# Substitutions in a nanobody against a RelE/ParE family toxin

The target is a type II toxin-antitoxin system RelE/ParE family toxin from the Terrabacteria group.

Target sequence: MRYRIRFTAEAQREGNRLPGHVRQRILRLVEGQAADPYPTEAVELRDCPGFHRIRVDRRRLVYFVDEDAGIVWIIRTGLKHGPEFYQDLPSPG

Starting nanobody, numbered sequentially along the chain: QVQLVESGGGLVQAGGSLRLSCAASGFTFKILANWWYRQAPGKEREWVAAIITSGGSTWYADSVKGRFTISRDNAKNTVYLQMNSLKPEDTAVYYCNVLTTPNGESVNFYWGQGTQVTVSA

A model of the two together, with the target as the first chain:
């Protein structure tokens, strides 16, 4: 079973601002999600069920899996500034 | 232009029922997931229920389990929140949030404007 990986415009923009080593770590994690979108380090968001996050240093990789289409949508790759980050992600605007 | 329209709110006596709906206006969009939130006056917004349309997984806040049912009608591109055994503490503005994809090329979140639910003793 193999999933396609797609980034939202916001996630791409955030990714473009990452330091190179962080971006490479995120890309390696995301590449692994094509085979297994639910690695053990992934945590489902309490206030937005269906969304998962993976911690990469101070950043969060937030994603959603469309099982029907076989797509992992990368929603955010942004920096977490404080505890309210969980309340806002994935709280789209 | 896509807009979400919530409907089905209103005034109801305790023990009564309401069904909220949330539908896309203008164009047909495939809904991938739906969340309902509510906010009572002077309180923080809280999550109530969620559904992922593929596979049909559902989740509920403890305060509404057994009383509320979230569902979908994919043919109508509409999601629903059935609220039974309503209590005065369920009084709030209810907000629909959806994740949609028009063609599999992108996804967007859309929020409704909110619908008032008032439960009288």
């Amino acid at each position: 079973m193999r999933y396609r990986i797609r980034f939202t415009a916001e996630a791409q923009r955030e990714g473009n601002r990452l330091p190179g080593h962080v971006r490479q770590r995120i890309l390696r994690l995301v590449e692994g999600q094509a085979a297994d979108p639910y690695p053990t380090e992934a945590v489902e968001l309490r206030d937005c069920p269906g969304f998962h996050r993976i911690r990469v240093d101070r950043r969060r990789l937030v994603y959603f899996v469309d099982e029907d289409a076989g797509i992992v949508w990368i929603i955010r790759t942004g920096l977490k500034h404080g505890p309210e980050f969980y309340q806002d992600l994935p709280s789209p605007g | 232009q896509v807009q979400l329209v919530e409907s089905g709110g209103g005034l109801v006596q305790a023990g009564g029922s309401l069904r909220l709906s949330c539908a896309a206006s203008g164009f047909t969009f495939k809904i991938l997931a739906n969340w309902w939130y509510r906010q009572a006056p002077g309180k923080e917004r809280e999550w109530v229920a969620a559904i992922i349309t593929s596979g049909g997984s559902t989740w509920y806040a403890d305060s509404v389990k057994g009383r509320f049912t979230i569902s979908r009608d994919n043919a109508k591109n509409t999601v629903y929140l059935q609220m039974n055994s309503l209590k005065p503490e369920d009084t709030a503005v209810y907000y629909c949030n959806v994740l949609t994809t028009p063609n599999g090329e992108s996804v967007n979140f859309y929020w409704g404007q909110g619908t008032q639910v008032t439960v009288s003793a």

All structures here are computed, and whether a substitution strengthens, weakens or maintains binding is also a prediction rather than a measurement.

## Around the target's E44 to F51 stretch

The first step, S to R at position 57 in CDR2, gives a better predicted binder. S57 has no lasting contact, whereas R57 just reaches target E44. The touch is light, but a long, positive side chain plausibly suits this acidic neighbor. The R57 design becomes the template for further substitutions.

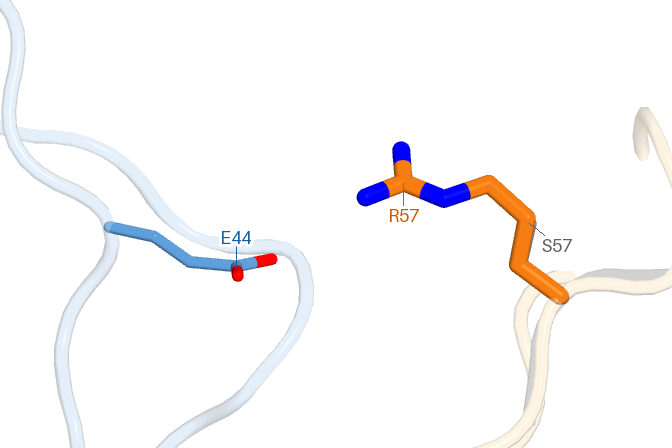
S to R at position 57 beside target E44, with the old side chain gray, the new one orange and target residues blue. Throughout, dashed lines are the polar contacts of just the one model drawn; only those that persist from model to model count as bonds in the text.

A to W at position 33 in CDR1, with F to L at position 109 in CDR3, makes a poorer predicted binder. A33 rests against target F64, while W33 lies against target C48, P49, F51 and P90. L109 keeps target P90 but gives up F51. The binder's W35 loses target C48, which suggests that the added ring crowds it. The template stands.

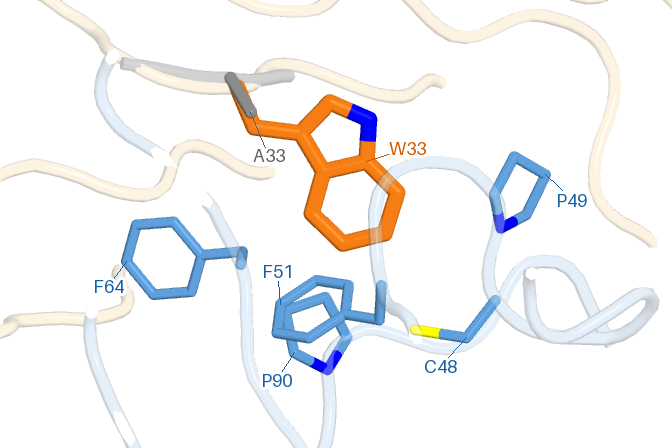
A to W at position 33, with target C48, P49, F51, F64 and P90.

With W to S at position 35 in CDR1 and G to E at position 104 in CDR3, the design is a poorer predicted binder and is dropped. W35 covers target C48, F51 and P90 and hydrogen-bonds to the target's P49 backbone, and serine holds none of these. Position 104 grazes target R6 and W73 either way, so the missing tryptophan is the likelier cause.

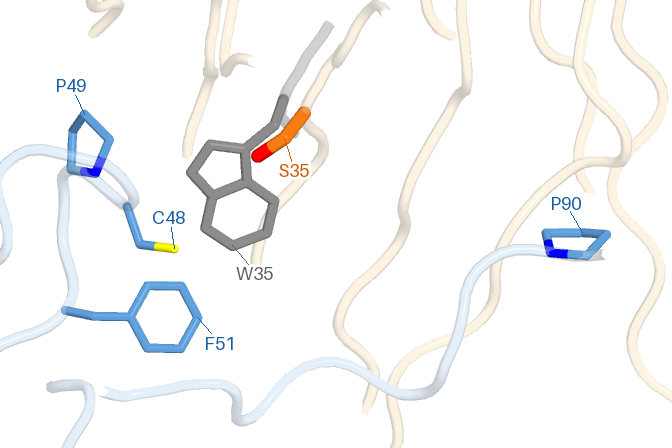
W to S at position 35, with target C48, P49, F51 and P90.

## The target's acidic loop and nearby surfaces

Next come L to H at position 32 in CDR1 and S to K at position 54 in CDR2, and the result is a poorer predicted binder. The pose shifts: H32 meets target W73 instead of F64, and W35 loses its hydrogen bond. S54 nestles against target E67 and D68, but K54 only brushes D68 despite its complementary charge. Neither substitution is kept.

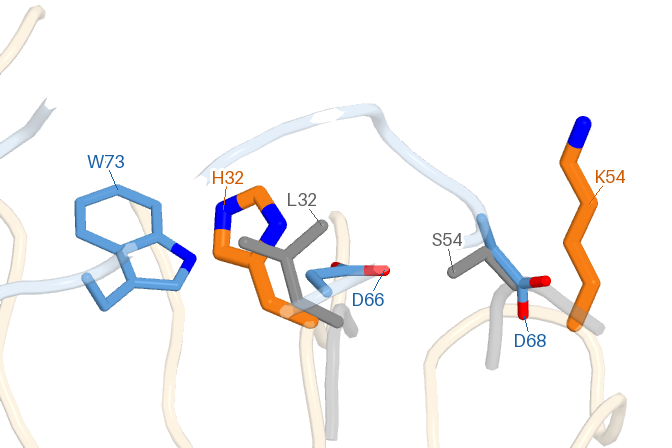
S to K at position 54 and L to H at position 32, with target D66, D68 and W73 and the old binder overlaid on the new pose.

Pairing S to E at position 54 with F to Y at position 109 yields a poorer predicted binder. Y109 preserves the contacts with target F51 and P90. E54 hydrogen-bonds to the backbone of target E67 and D68, but brings its negative charge close to target D66 and D68. Since the lysine design also fares poorly, replacing the small serine may matter more than charge. The template is unchanged.

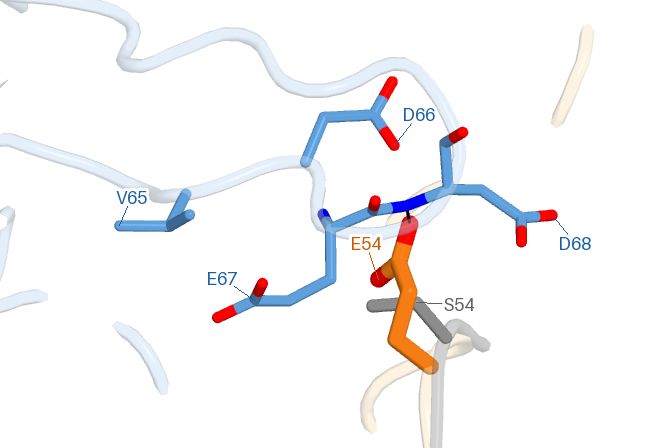
S to E at position 54, with target V65, D66, E67 and D68.

W to R at position 59 in CDR2 and L to E at position 99 in CDR3 together produce a poorer predicted binder. R59 stays against target P49 and adds a salt bridge to target E44. E99, however, places a carboxylate where leucine meets target F51 and F64. Burying that charge may cost more than the bridge returns. The pair is discarded.

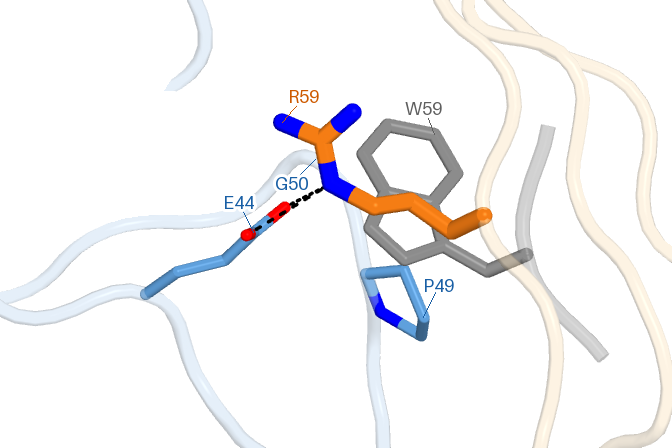
W to R at position 59, with target E44, P49 and G50.

The design with S to H at position 54 and L to G at position 99 is a poorer predicted binder and goes no further. Its pose is too uncertain for new contacts to be read. Glycine removes the side chain facing target F51 and F64, and histidine adds bulk beside target E67 and D68, so either could be responsible.

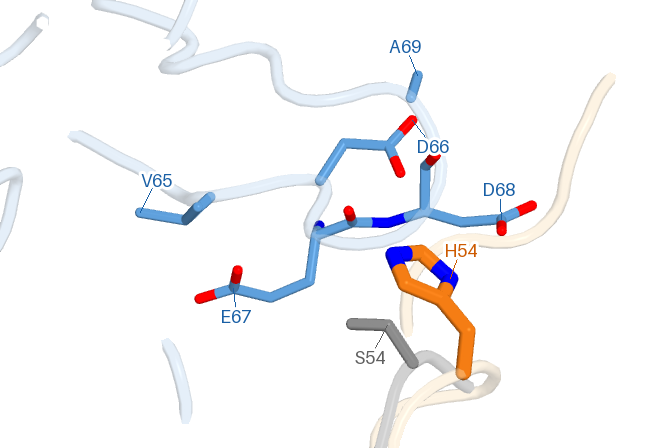
S to H at position 54, with target residues V65 to A69.

## Around target F51 and F64

On its own, W to D at position 35 makes a far poorer predicted binder. The model finds no reliable pose. As with serine, the large ring that covers target C48, F51 and P90 is gone, and here a charge takes its place. This isolated substitution marks W35 as a likely anchor, and the template retains it.

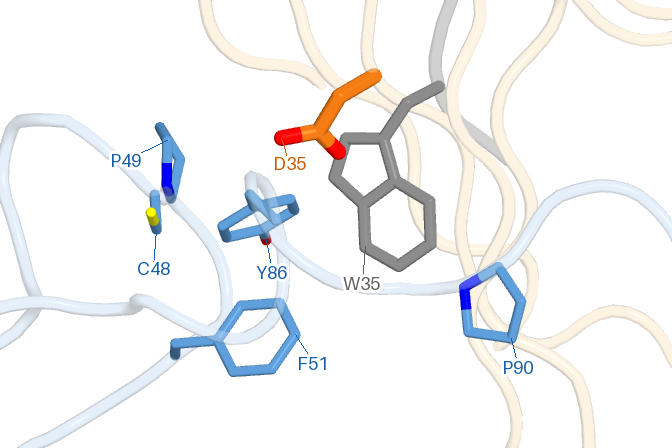
W to D at position 35, with target C48, P49, F51, Y86 and P90.

L to F at position 99 and P to R at position 102, both in CDR3, give a far better predicted binder. F99 keeps leucine's contacts with target F51 and F64 and extends to target I75, while position 102 has no stable contact before or after. Fuller filling of the hydrophobic patch is the natural inference, although an effect of R102 on loop shape or charge cannot be excluded. Both enter the template.

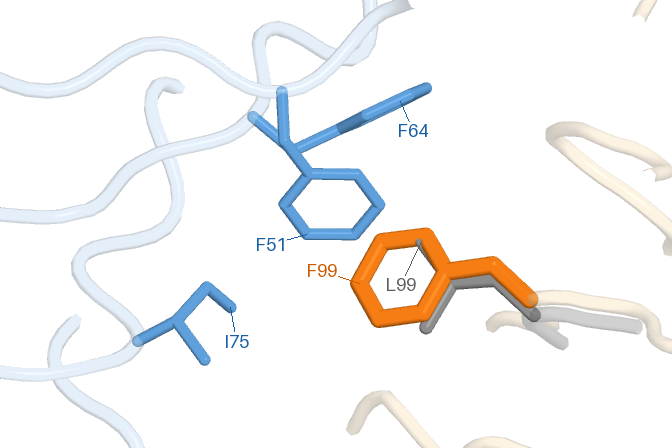
L to F at position 99, with target F51, F64 and I75.

Combining L to F at position 32 with A to K at position 33 leaves a far poorer predicted binder. F32 meets target F64 and D66, as leucine does. K33 abandons target F64 and hydrogen-bonds to the target's P49 backbone, while W35 loses its own bond there. Lysine may be displacing the anchor's interaction. The template stays as it is.

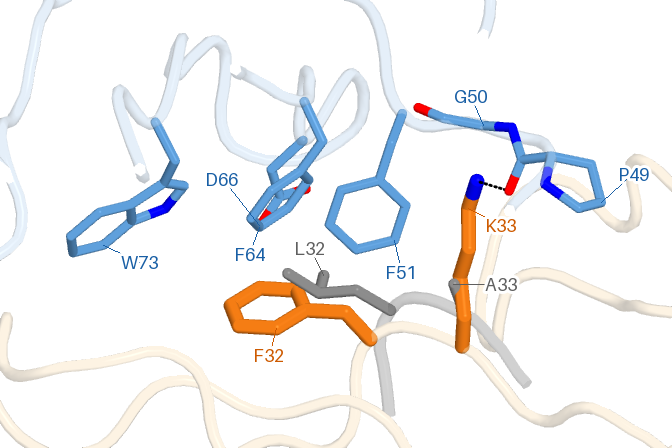
L to F at position 32 and A to K at position 33, with target P49, G50, F51, F64, D66 and W73.

L to F at position 32, this time with V to Y at position 107 in CDR3, also gives a far poorer predicted binder. Y107 keeps valine's contact with target W73, but the pose moves and F32 leaves target F64, only skimming D66 and W73. The added bulk may not fit, and both substitutions are set aside.

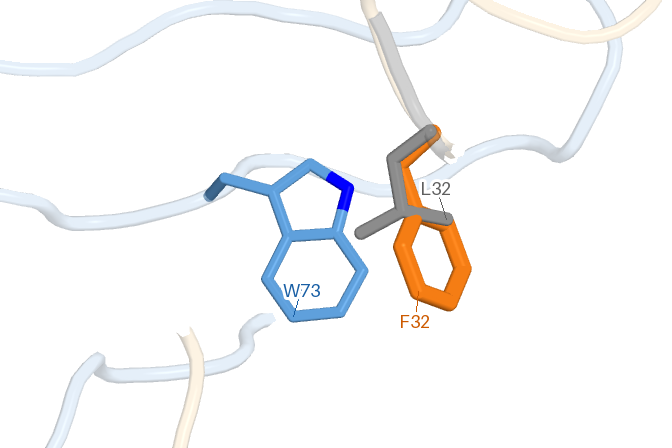
L to F at position 32 near target W73, with the old binder overlaid on the new pose.

A poorer predicted binder results from L to K at position 32 plus S to R at position 54. K32 forms salt bridges with target D66 and D68, and R54 turns serine's hydrogen bond to D68 into a salt bridge. Meanwhile A33 loses target F64, and E105 loses its backbone hydrogen bond to target R6. Exposed charge pairs often gain little over water and may not repay these losses. The template holds.

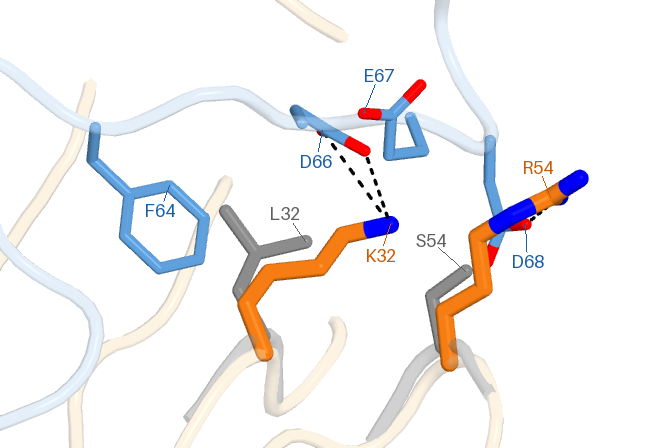
L to K at position 32 and S to R at position 54, with target F64, D66, E67 and D68.

With L to V at position 32 and F to Q at position 109, the nanobody is a far poorer predicted binder. In a shifted pose, V32 keeps target F64 but loses D66. Q109 merely grazes target Y86, whereas F109 sits against target F51, L89 and P90. A polar amide may suit that nonpolar surface badly, though the shorter valine could share the blame. Neither is carried forward.

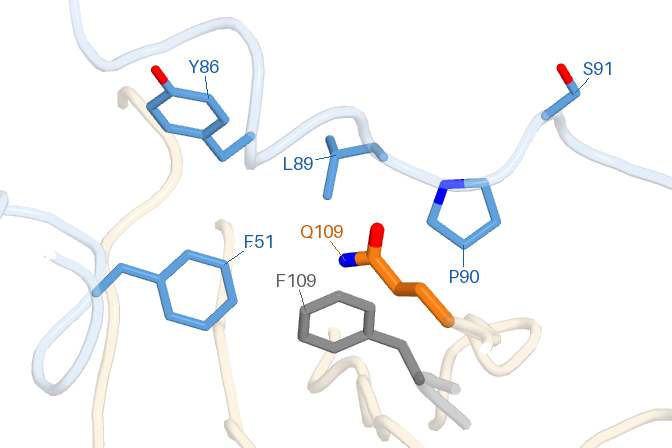
F to Q at position 109, with target F51, Y86, L89, P90 and S91.

A to I at position 33 and I to L at position 52 in CDR2 make a better predicted binder. Both positions still touch target F64, though L52 lets go of target G50. W35 gains contact with target P49, and framework W47 now meets target D47 and hydrogen-bonds to the target's R46 backbone. Modestly reshaped aliphatic side chains may seat the binder more snugly, but their contributions cannot be separated. Both join the template.

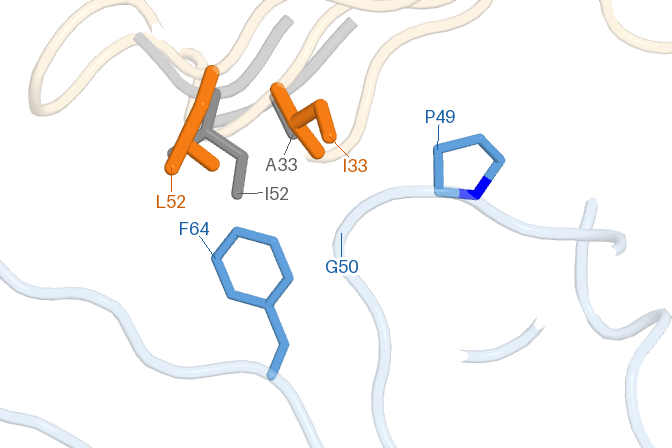
A to I at position 33 and I to L at position 52, with target P49, G50 and F64.

## Along CDR3

E to R at position 105 gives a comparable predicted binder. Either side chain only brushes target R6 and W73, which probably explains why reversing the charge matters so little. The template keeps E105.

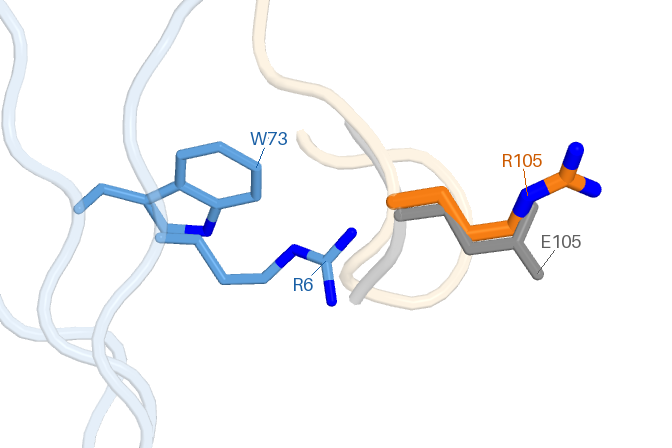
E to R at position 105, with target R6 and W73.

After T to S at position 101, the design is neither a better nor a poorer predicted binder. Both residues lie at the fringe of target D66. Elsewhere, E105 regains its backbone hydrogen bond to target R6 and W111 loses target P92, changes that may offset each other. T101 stays.

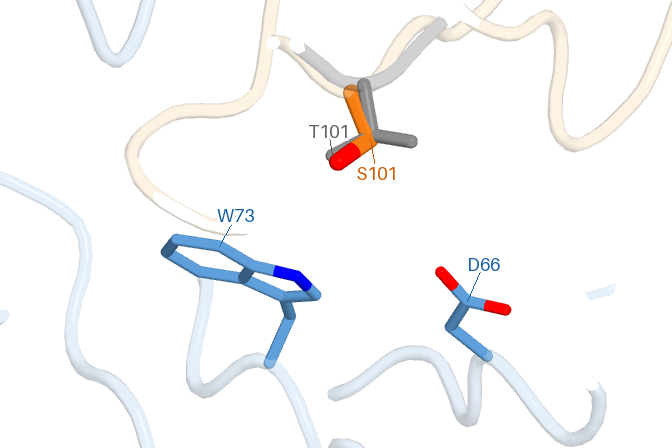
T to S at position 101, with target D66 and W73.

F to I at position 109 leaves an about equally good predicted binder. Firm contact with target F51, L89 and P90 gives way to light touches along target L89 to P92. The contacts do not explain this tolerance, but the ring appears dispensable when isoleucine replaces it. The template retains F109.

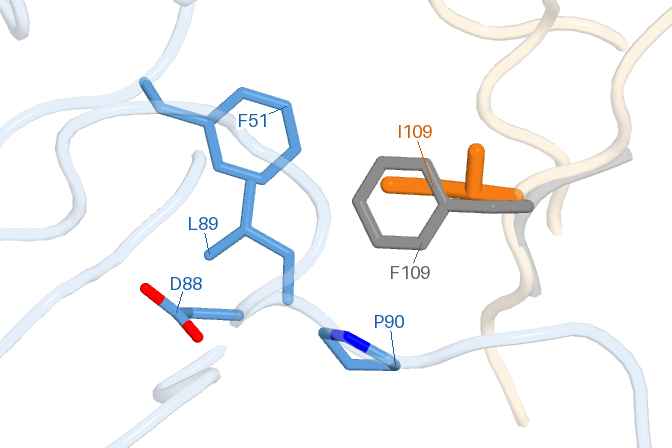
F to I at position 109, with target F51, D88, L89 and P90.

A similar predicted binder comes from N to D at position 108. Neither residue makes lasting contact with the target, so the new charge presumably stays in solvent. The substitution is not adopted.

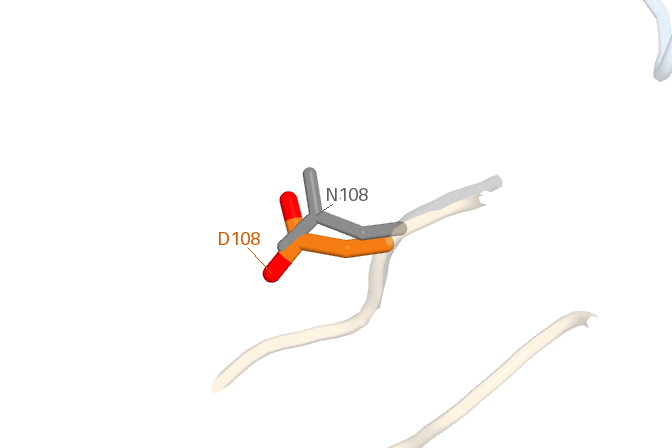
N to D at position 108, with no target residue near enough to draw.

E to N at position 105 makes a predicted binder on a par with the template. Asparagine skims target R6 and W73, just as glutamate and arginine do, suggesting little preference for any charge here. E105 remains.

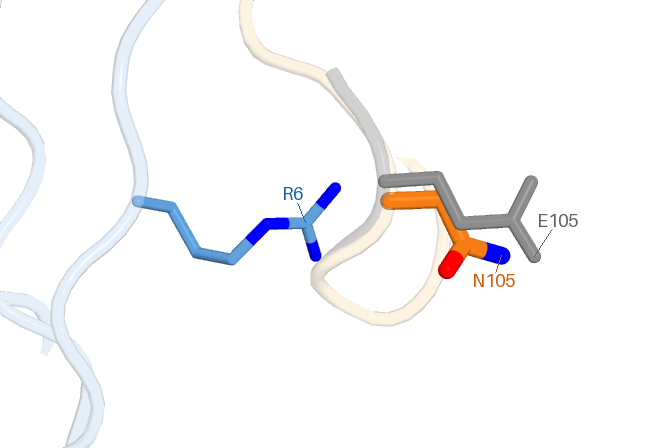
E to N at position 105, with target R6.

## What the target wants from a binder

The best design carries I33, L52, R57, F99 and R102. It is a far better predicted binder than the starting nanobody, and its interface is modelled with confidence.

Final sequence: QVQLVESGGGLVQAGGSLRLSCAASGFTFKILINWWYRQAPGKEREWVAAILTSGGRTWYADSVKGRFTISRDNAKNTVYLQMNSLKPEDTAVYYCNVFTTRNGESVNFYWGQGTQVTVSA

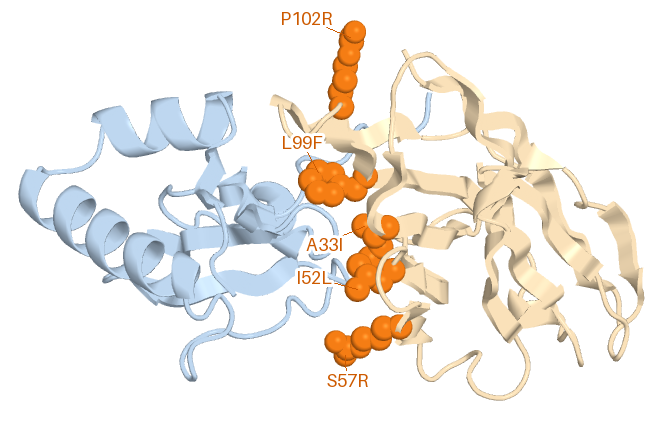
The whole final complex, with the target pale blue, the binder pale orange and the side chains that differ from the start as orange spheres.

The predictions favor a hydrophobic core on target P49, F51 and F64. The binder's W35 anchors it, combining a broad ring with a hydrogen bond to the target's P49 backbone. Beside it, they favor aromatic F99 and the mid-sized aliphatic L32, I33 and L52 against target F64. W47 and W59 flank target P49, V107 meets target W73, and position 109 accepts F or I near target P90.

At the rim, the favored residues are R57, which forms a salt bridge with target E44 in the final model, and the small S54, which hydrogen-bonds to target D68. Positions 101, 105 and 108 tolerate the substitutions tried.

The predictions argue against replacing W35 with a small polar or acidic residue. Less directly, because the substitutions come in pairs, they disfavor replacing L32, putting W or K at position 33, putting E or G at position 99, and enlarging position 54. New salt bridges do not make a better predicted binder in the designs where the core is also disturbed.